User: The target is a cyclophilin-like domain-containing protein from Actinomycetes, possibly just one domain of it, and the binder is a nanobody.

Target sequence: MNEGTPITFTVGDRTIRARLNNSDAARDFEEMLPVTLPWFRNLDIEYISELSDPLTETGPFYTDVQPGDIVYYNPRDSVTIIYEPTSSVPTLTKMGEITSDVSVFEDLPANVDMRIEAG

Starting nanobody: EVQLVESGGGVVQPGGSLRLSCAASGFTFSGADMYWYRQAAGIERELIASISYKGSTLYVKSVKGRFTISRDNSENTMYLQMNSLRAEDTGLYYCATTRFEGGRMIRKLHWGQGTLVTVSS

A model of the two together, with the target as the first chain:
């Protein structure tokens, strides 16, 4: 019924809003919430969190990512937040998108814990 | 430095088989995720199969059940066994990698030169 689930990332007193889509990967990720996960900045374009358990990957795969996309990278069981334009990326599945100001990621530490919860 | 060299392409009839190889050097092969892409004339390269550093495999629907990806870390080589080939499998086949440097994922793919597969009756 609903197009997806609103979620919130909390870093200290900062709040970052997003929405998960209806993909199988997003469904599995939602079932983990609330959770605090470690994230690291990669290549000044994205933040990555490597999960201990894989999410369900059913495709379709795409490579045309946009800033704000939340994607799943199956070979490393990782959820990734893209915050700068990029190209020539491998297989990805879109799980959702950031719905607040994406530029906040430019100012976060290279390694950061973010609490994630529905709402 | 990073080098991927594909081989094993050729001309084959529909229903036939080919085995492609991708010899890798210049990086730690056992820590890399590896891919086969193909490119038909006038079309962007498309993913067909992947194998993670731990050996987990993924196939796109059009090749699942017909193609098998594998790796041999002792030989720094990835393979693609292609069975039940069809005319639409014709194209340049590229191996590619997402690797790590200094503990960081190099998200952009590094590509081989390609090996041509022609399936014609």
């Amino acid at each position: 019924m609903n197009e997806g689930t609103p979620i919130t990332f909390t870093v200290g007193d900062r709040t970052i809003r997003a929405r998960l889509n209806n993909s199988d990967a997003a469904r599995d990720f939602e079932e983990m919430l609330p959770v605090t996960l470690p994230w690291f900045r990669n290549l000044d374009i994205e933040y990555i969190s490597e999960l201990s358990d894989p999410l369900t990957e059913t495709g379709p795969f795409y490579t045309d990512v946009q800033p704000g996309d939340i994607v799943y990278y199956n070979p490393r069981d990782s959820v990734t937040i893209i915050y700068e334009p990029t190209s020539s990326v491998p297989t990805l599945t879109k799980m959702g998108e950031i719905t607040s100001d994406v530029s906040v990621f430019e100012d976060l530490p290279a390694n950061v814990d973010m609490r994630i919860e529905a709402g | 430095e990073v080098q991927l060299v594909e081989s094993g392409g050729g001309v084959v009839q529909p229903g036939g088989s080919l085995r492609l190889s991708c010899a890798a050097s210049g990086f730690t092969f056992s820590g890399a995720d590896m891919y086969w892409y193909r490119q038909a004339a006038g079309i962007e390269r498309e993913l067909i199969a992947s194998i993670s550093y731990k050996g987990s495999t993924l196939y796109v629907k059009s090749v699942k059940g017909r193609f098998t990806i594998s790796r041999d870390n002792s030989e720094n080589t990835m393979y693609l066994q292609m069975n039940s080939l069809r005319a639409e499998d014709t194209g340049l086949y590229y191996c590619a990698t997402t690797r790590f440097e200094g503990g960081r994922m190099i998200r952009k793919l590094h590509w081989g030169q390609g090996t041509l597969v022609t399936v014609s009756s």

Where does the nanobody sit?

Advisor: It covers a patch of strands and loops. There the target offers the rings of F61, Y73, P75 and P90, the nonpolar V89, and charged residues including E46 and R76. Numbering runs sequentially along each chain, with no antibody scheme. All the structures and effects on binding come from computation, not from experiment.

User: With the starting nanobody as the baseline, what does A32V in CDR1 do?

Advisor: It is predicted to weaken binding. A32 only grazes the target's R76, and the valine mutant cannot be placed reliably on the target. Valine may be too bulky here, but there are no new contacts to confirm that.

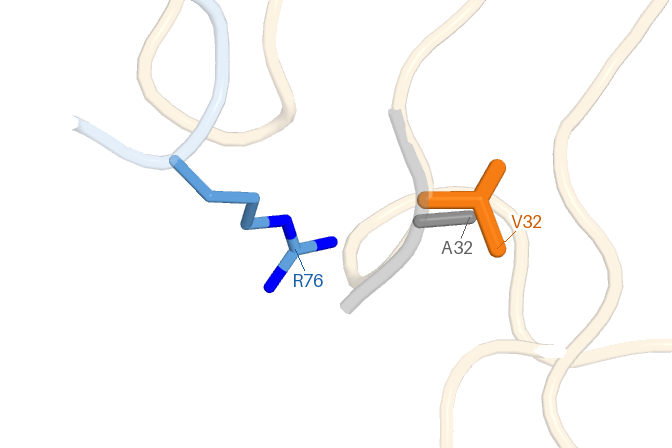
The A32V edit is shown near the target's R76, with the old side chain gray, the new one orange and target residues blue. Throughout, dashed lines are the polar contacts of just the one model drawn; the text counts only contacts that most of the models share.

User: What about M105V in CDR3?

Advisor: Predicted affinity falls. M105 rests against the target's Y73 while its backbone hydrogen-bonds to the target's N42. The mutant's position is uncertain, but a short, branched valine plausibly lacks methionine's flexible reach.

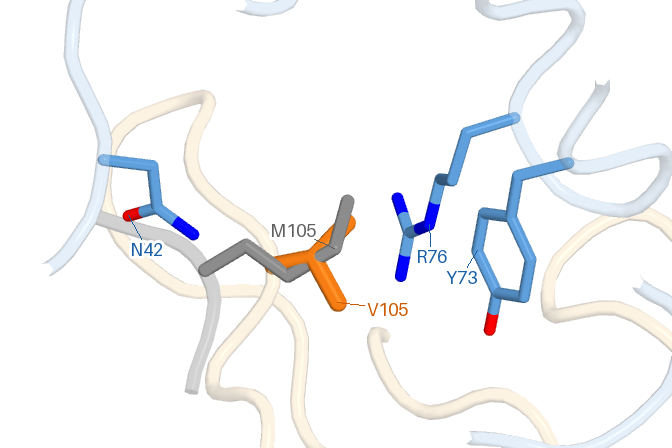
M105V is shown with the target's N42, Y73 and R76.

User: And Y35F in CDR1?

Advisor: This edit is predicted to strengthen binding, and it joins the baseline. Y35 hydrogen-bonds to the target's Y73 and lies against its P90. Phenylalanine lacks the hydroxyl and instead settles against the target's Y73 and P75, suggesting that these rings suit a wholly nonpolar partner.

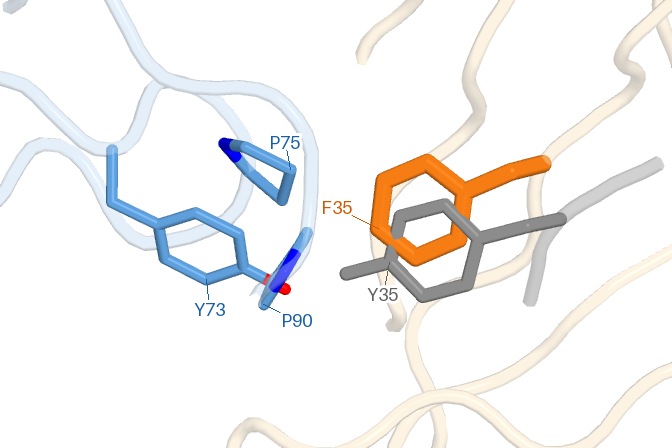
Y35F appears beside the target's Y73, P75 and P90.

User: How does K108E in CDR3 compare with that baseline?

Advisor: Predicted affinity hardly moves, so lysine stays. K108 just brushes the target's S88, and glutamate makes no lasting contact. The side chain probably contributes too little for a charge reversal to matter.

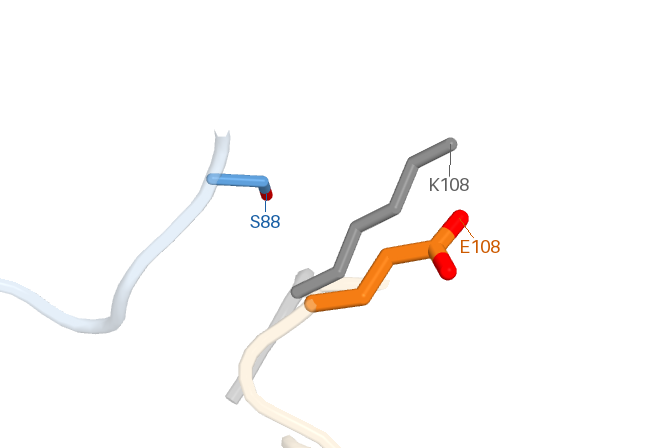
K108E is drawn with the target's S88.

User: What happens with T98W, also in CDR3?

Advisor: The modelled interface deteriorates sharply. T98 lightly touches the target's Y73 and P90, whereas the tryptophan mutant has no dependable binding arrangement. The large double ring likely needs more room than this position offers.

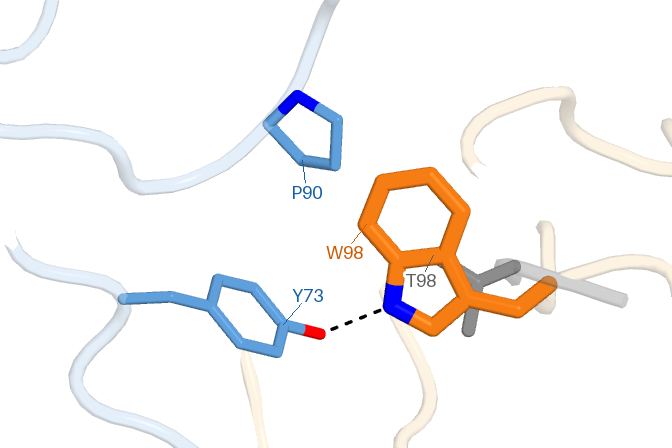
T98W is shown alongside the target's Y73 and P90.

User: And R104N in the same loop?

Advisor: It is predicted to be harmless, though it brings no gain and is not kept. R104 leans on the target's L43, while the shorter asparagine only skims its N42. That arginine contact seems dispensable.

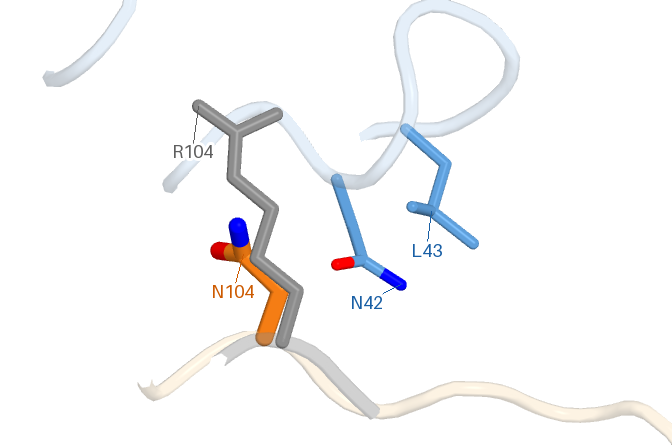
R104N appears with the target's N42 and L43.

User: What does Y53F do in CDR2?

Advisor: The mutant is predicted to bind about as well as the baseline, which keeps tyrosine. Either ring lies against the target's R76. Aromatic faces pair well with arginine's flat guanidinium group, and the hydroxyl appears to add little.

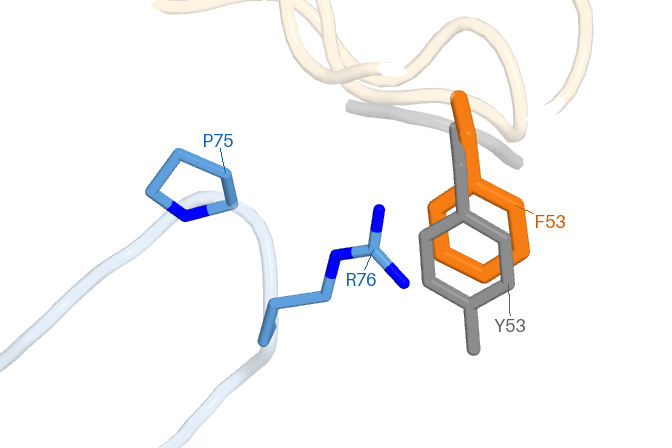
Y53F is drawn beside the target's P75 and R76.

User: How about L109Q in CDR3?

Advisor: Predicted affinity is essentially unchanged, so leucine stays. Both side chains rest on the target's P90, glutamine presumably using its methylene groups. The binder's R104 also picks up a contact with the target's F40, with no net benefit.

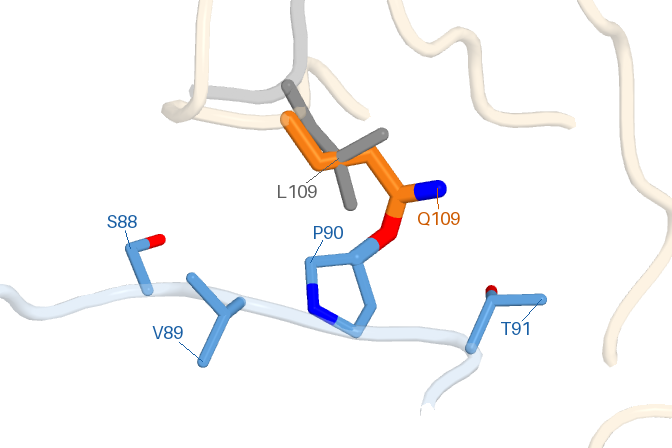
L109Q is shown with the target's S88, V89, P90 and T91.

User: What follows from L58T in CDR2?

Advisor: This mutant is predicted to bind worse. L58 fits against the target's E57, F61 and N74, while threonine makes only glancing contact with its F61, N74 and T91. Elsewhere, the binder's F35 loses its packing against the target's Y73 and P75, as does the binder's D33 against the target's R76. A new salt bridge from the binder's K54 to the target's D77 apparently cannot make up for the looser fit.

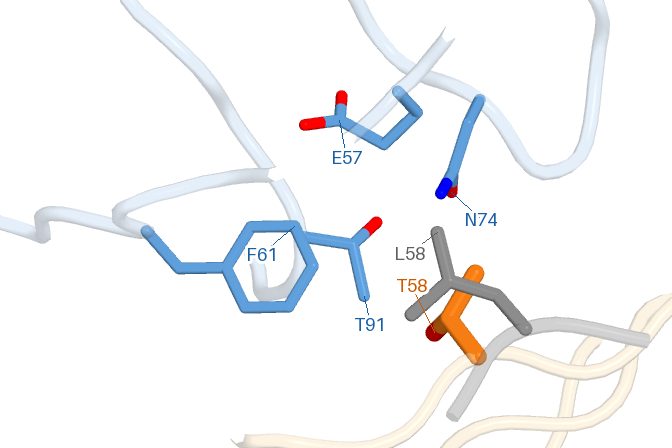
L58T appears among the target's E57, F61, N74 and T91.

User: And D33E in CDR1?

Advisor: Predicted affinity falls steeply. D33 hydrogen-bonds to the target's Y73, sits against its P75 and R76, and forms a salt bridge with that arginine. With glutamate, no trustworthy placement emerges. Since the charge is the same, the likely problem is the extra methylene, which would shift the carboxylate away from its partners.

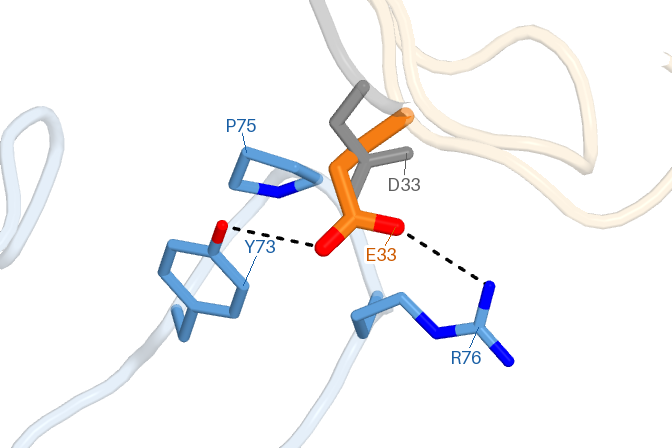
D33E is shown with the target's Y73, P75 and R76.

User: What about L109V in CDR3?

Advisor: The modelled interface improves, and the baseline now carries Y35F and L109V. Leucine contacts the target's P90, while valine contacts both V89 and P90. The binder's M105 also gains the target's V89, and the binder's R104 gains its F40, although the binder's D33 loses its packing against the target's R76. A compact nonpolar side chain may let CDR3 sit more snugly. The F40 contact alone is an unlikely explanation, as it also appears with L109Q.

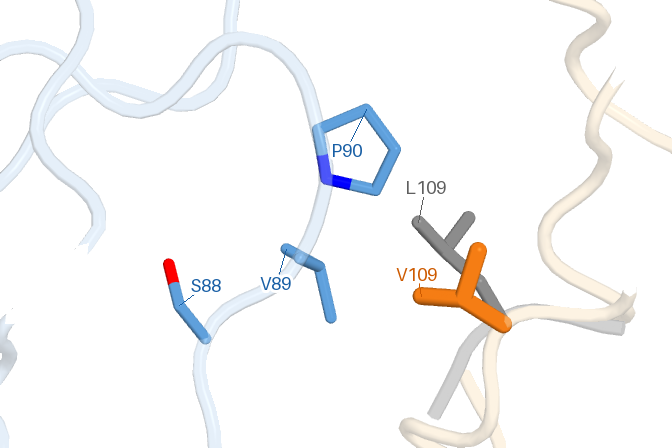
L109V is drawn with the target's S88, V89 and P90.

User: How does F100E in CDR3 fare?

Advisor: It is predicted to be harmful. F100 lies against the target's R76, but glutamate holds no stable contact with the target, despite having the opposite charge to that arginine. The binder's R104 also leaves the target's F40, and the binder's R107 trades a hydrogen bond to the target's T86 for a backbone one to its S87. The ring's broad surface seems more useful here than a negative charge.

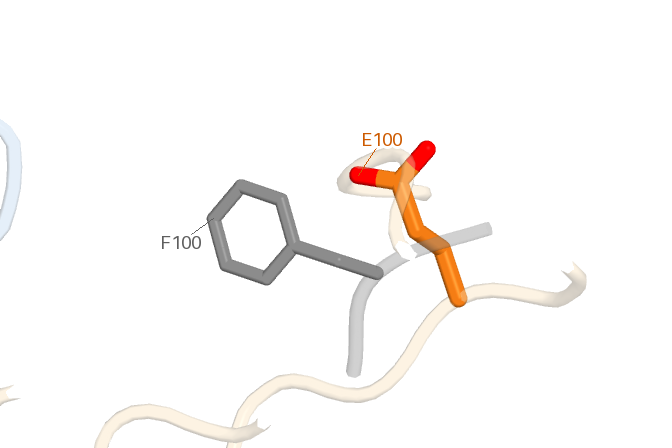
F100E is shown with the old binder laid onto the new pose and no target residue close enough to draw.

User: And L58K in CDR2?

Advisor: It is predicted to weaken binding greatly. Lysine still touches the target's N74, hydrogen-bonds to that residue's backbone and forms a salt bridge with the target's D77, but it gives up leucine's contacts with the target's E57 and F61. Packing is also lost between the binder's T98 and the target's P90, and between the binder's R107 and the target's E46. As with L58T, new polar bonds seem a poor exchange for leucine's fit.

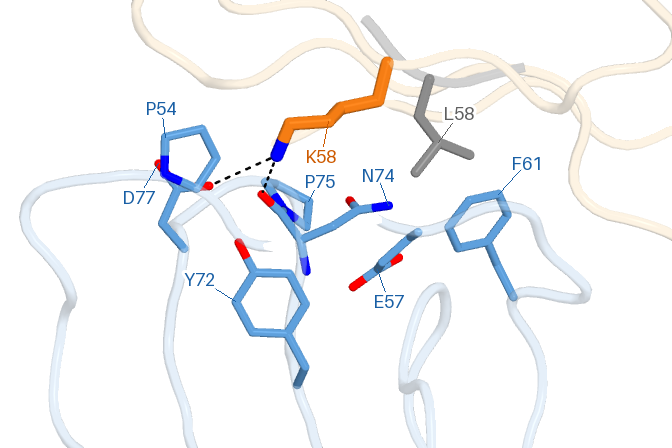
L58K appears with target residues including E57, F61, N74 and D77.

User: What does D33Y do in CDR1?

Advisor: The mutant is predicted to bind far worse. In this baseline, D33 nestles against the target's Y73 and P75, with its hydrogen bond and salt bridge intact. The tyrosine mutant yields no reliable complex. A bulky neutral ring cannot form that salt bridge, and together with D33E this suggests a need for a short acidic side chain.

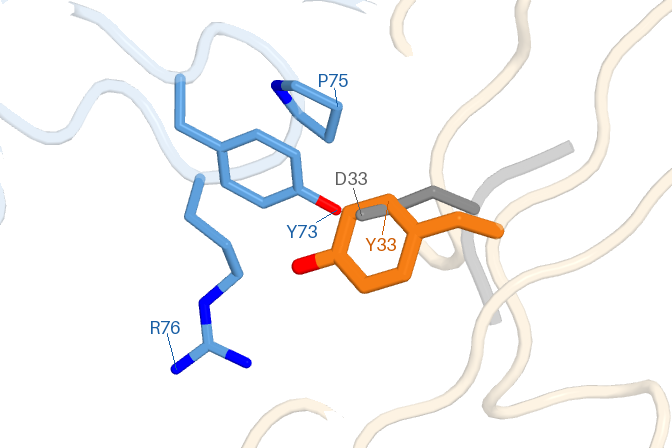
D33Y is drawn beside the target's Y73, P75 and R76.

User: How about T98V in CDR3?

Advisor: Predicted affinity rises, so T98V joins Y35F and L109V in the baseline. Before the edit, T98 hydrogen-bonds to the target's Y73 and touches its V89 and P90. Valine keeps only the P90 contact, while the binder's F100 now meets the target's Y73. Swapping a hydroxyl for a methyl preserves the shape, and probably suits these largely nonpolar surroundings.

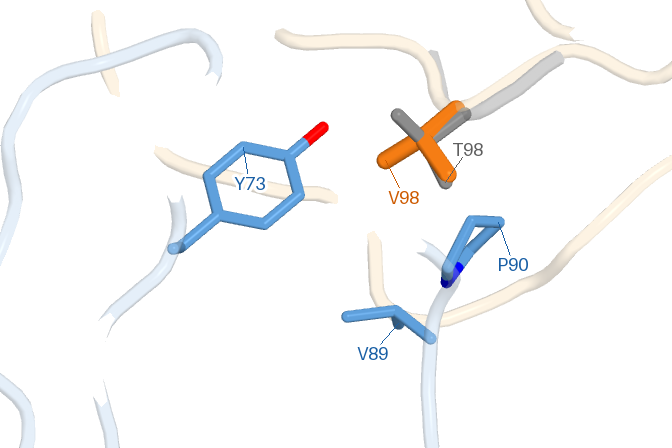
T98V is shown with the target's Y73, V89 and P90.

User: And V98K at that same position?

Advisor: That edit is predicted to be very harmful, so valine stays. V98 rests on the target's P90, whereas the lysine mutant cannot be positioned with confidence. A long, charged side chain probably fits badly in a small nonpolar space, consistent with the size limit that T98W suggests.

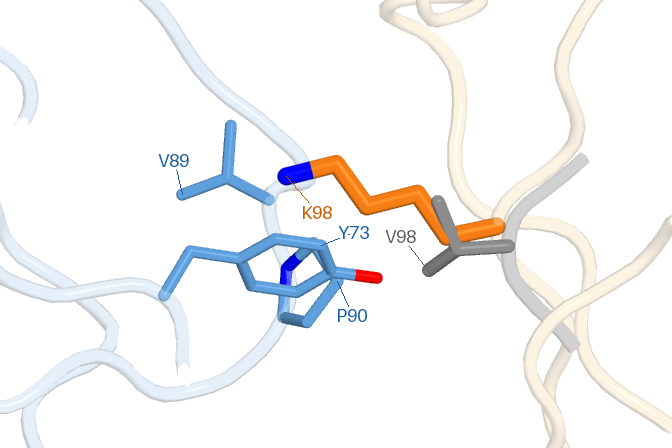
V98K appears beside the target's Y73, V89 and P90.

User: Which design comes out best overall?

Advisor: The nanobody carrying Y35F, T98V and L109V. It is predicted to bind far better than the starting one, though confidence in its modelled interface is only moderate.

Its sequence is: EVQLVESGGGVVQPGGSLRLSCAASGFTFSGADMFWYRQAAGIERELIASISYKGSTLYVKSVKGRFTISRDNSENTMYLQMNSLRAEDTGLYYCATVRFEGGRMIRKVHWGQGTLVTVSS

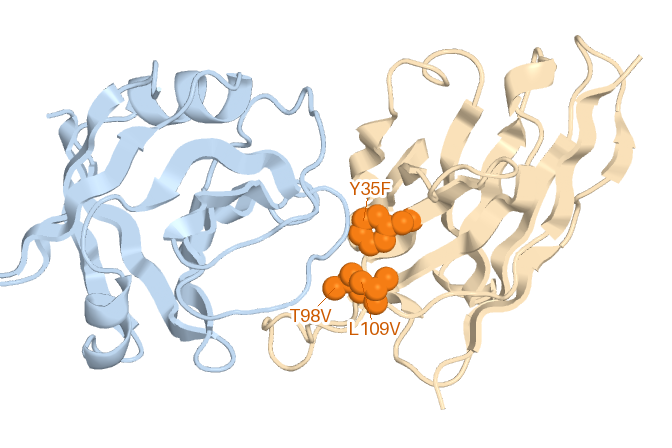
The whole final complex shows the target in pale blue and the binder in pale orange, with side chains that differ from the start as orange spheres.

User: So what does this target want from a binder?

Advisor: The predictions favor closely fitted nonpolar side chains around the target's Y73, P75, V89 and P90, namely phenylalanine at binder position 35 and valine at 98 and 109. They favor aspartate at 33 to link the target's Y73 and R76, with aromatic rings at 53 and 100 against that arginine. Leucine at 58 suits the patch around the target's F61, and methionine at 105 reaches its Y73 and V89. The binder's R107 adds a modelled salt bridge to the target's E46, though no edit tests it, and binder positions 104 and 108 tolerate the edits tried.

The predictions disfavor valine at binder positions 32 and 105, a longer side chain at 33, bulky or long charged residues at 98, and polar or charged replacements at 58 or 100, even where a new salt bridge forms.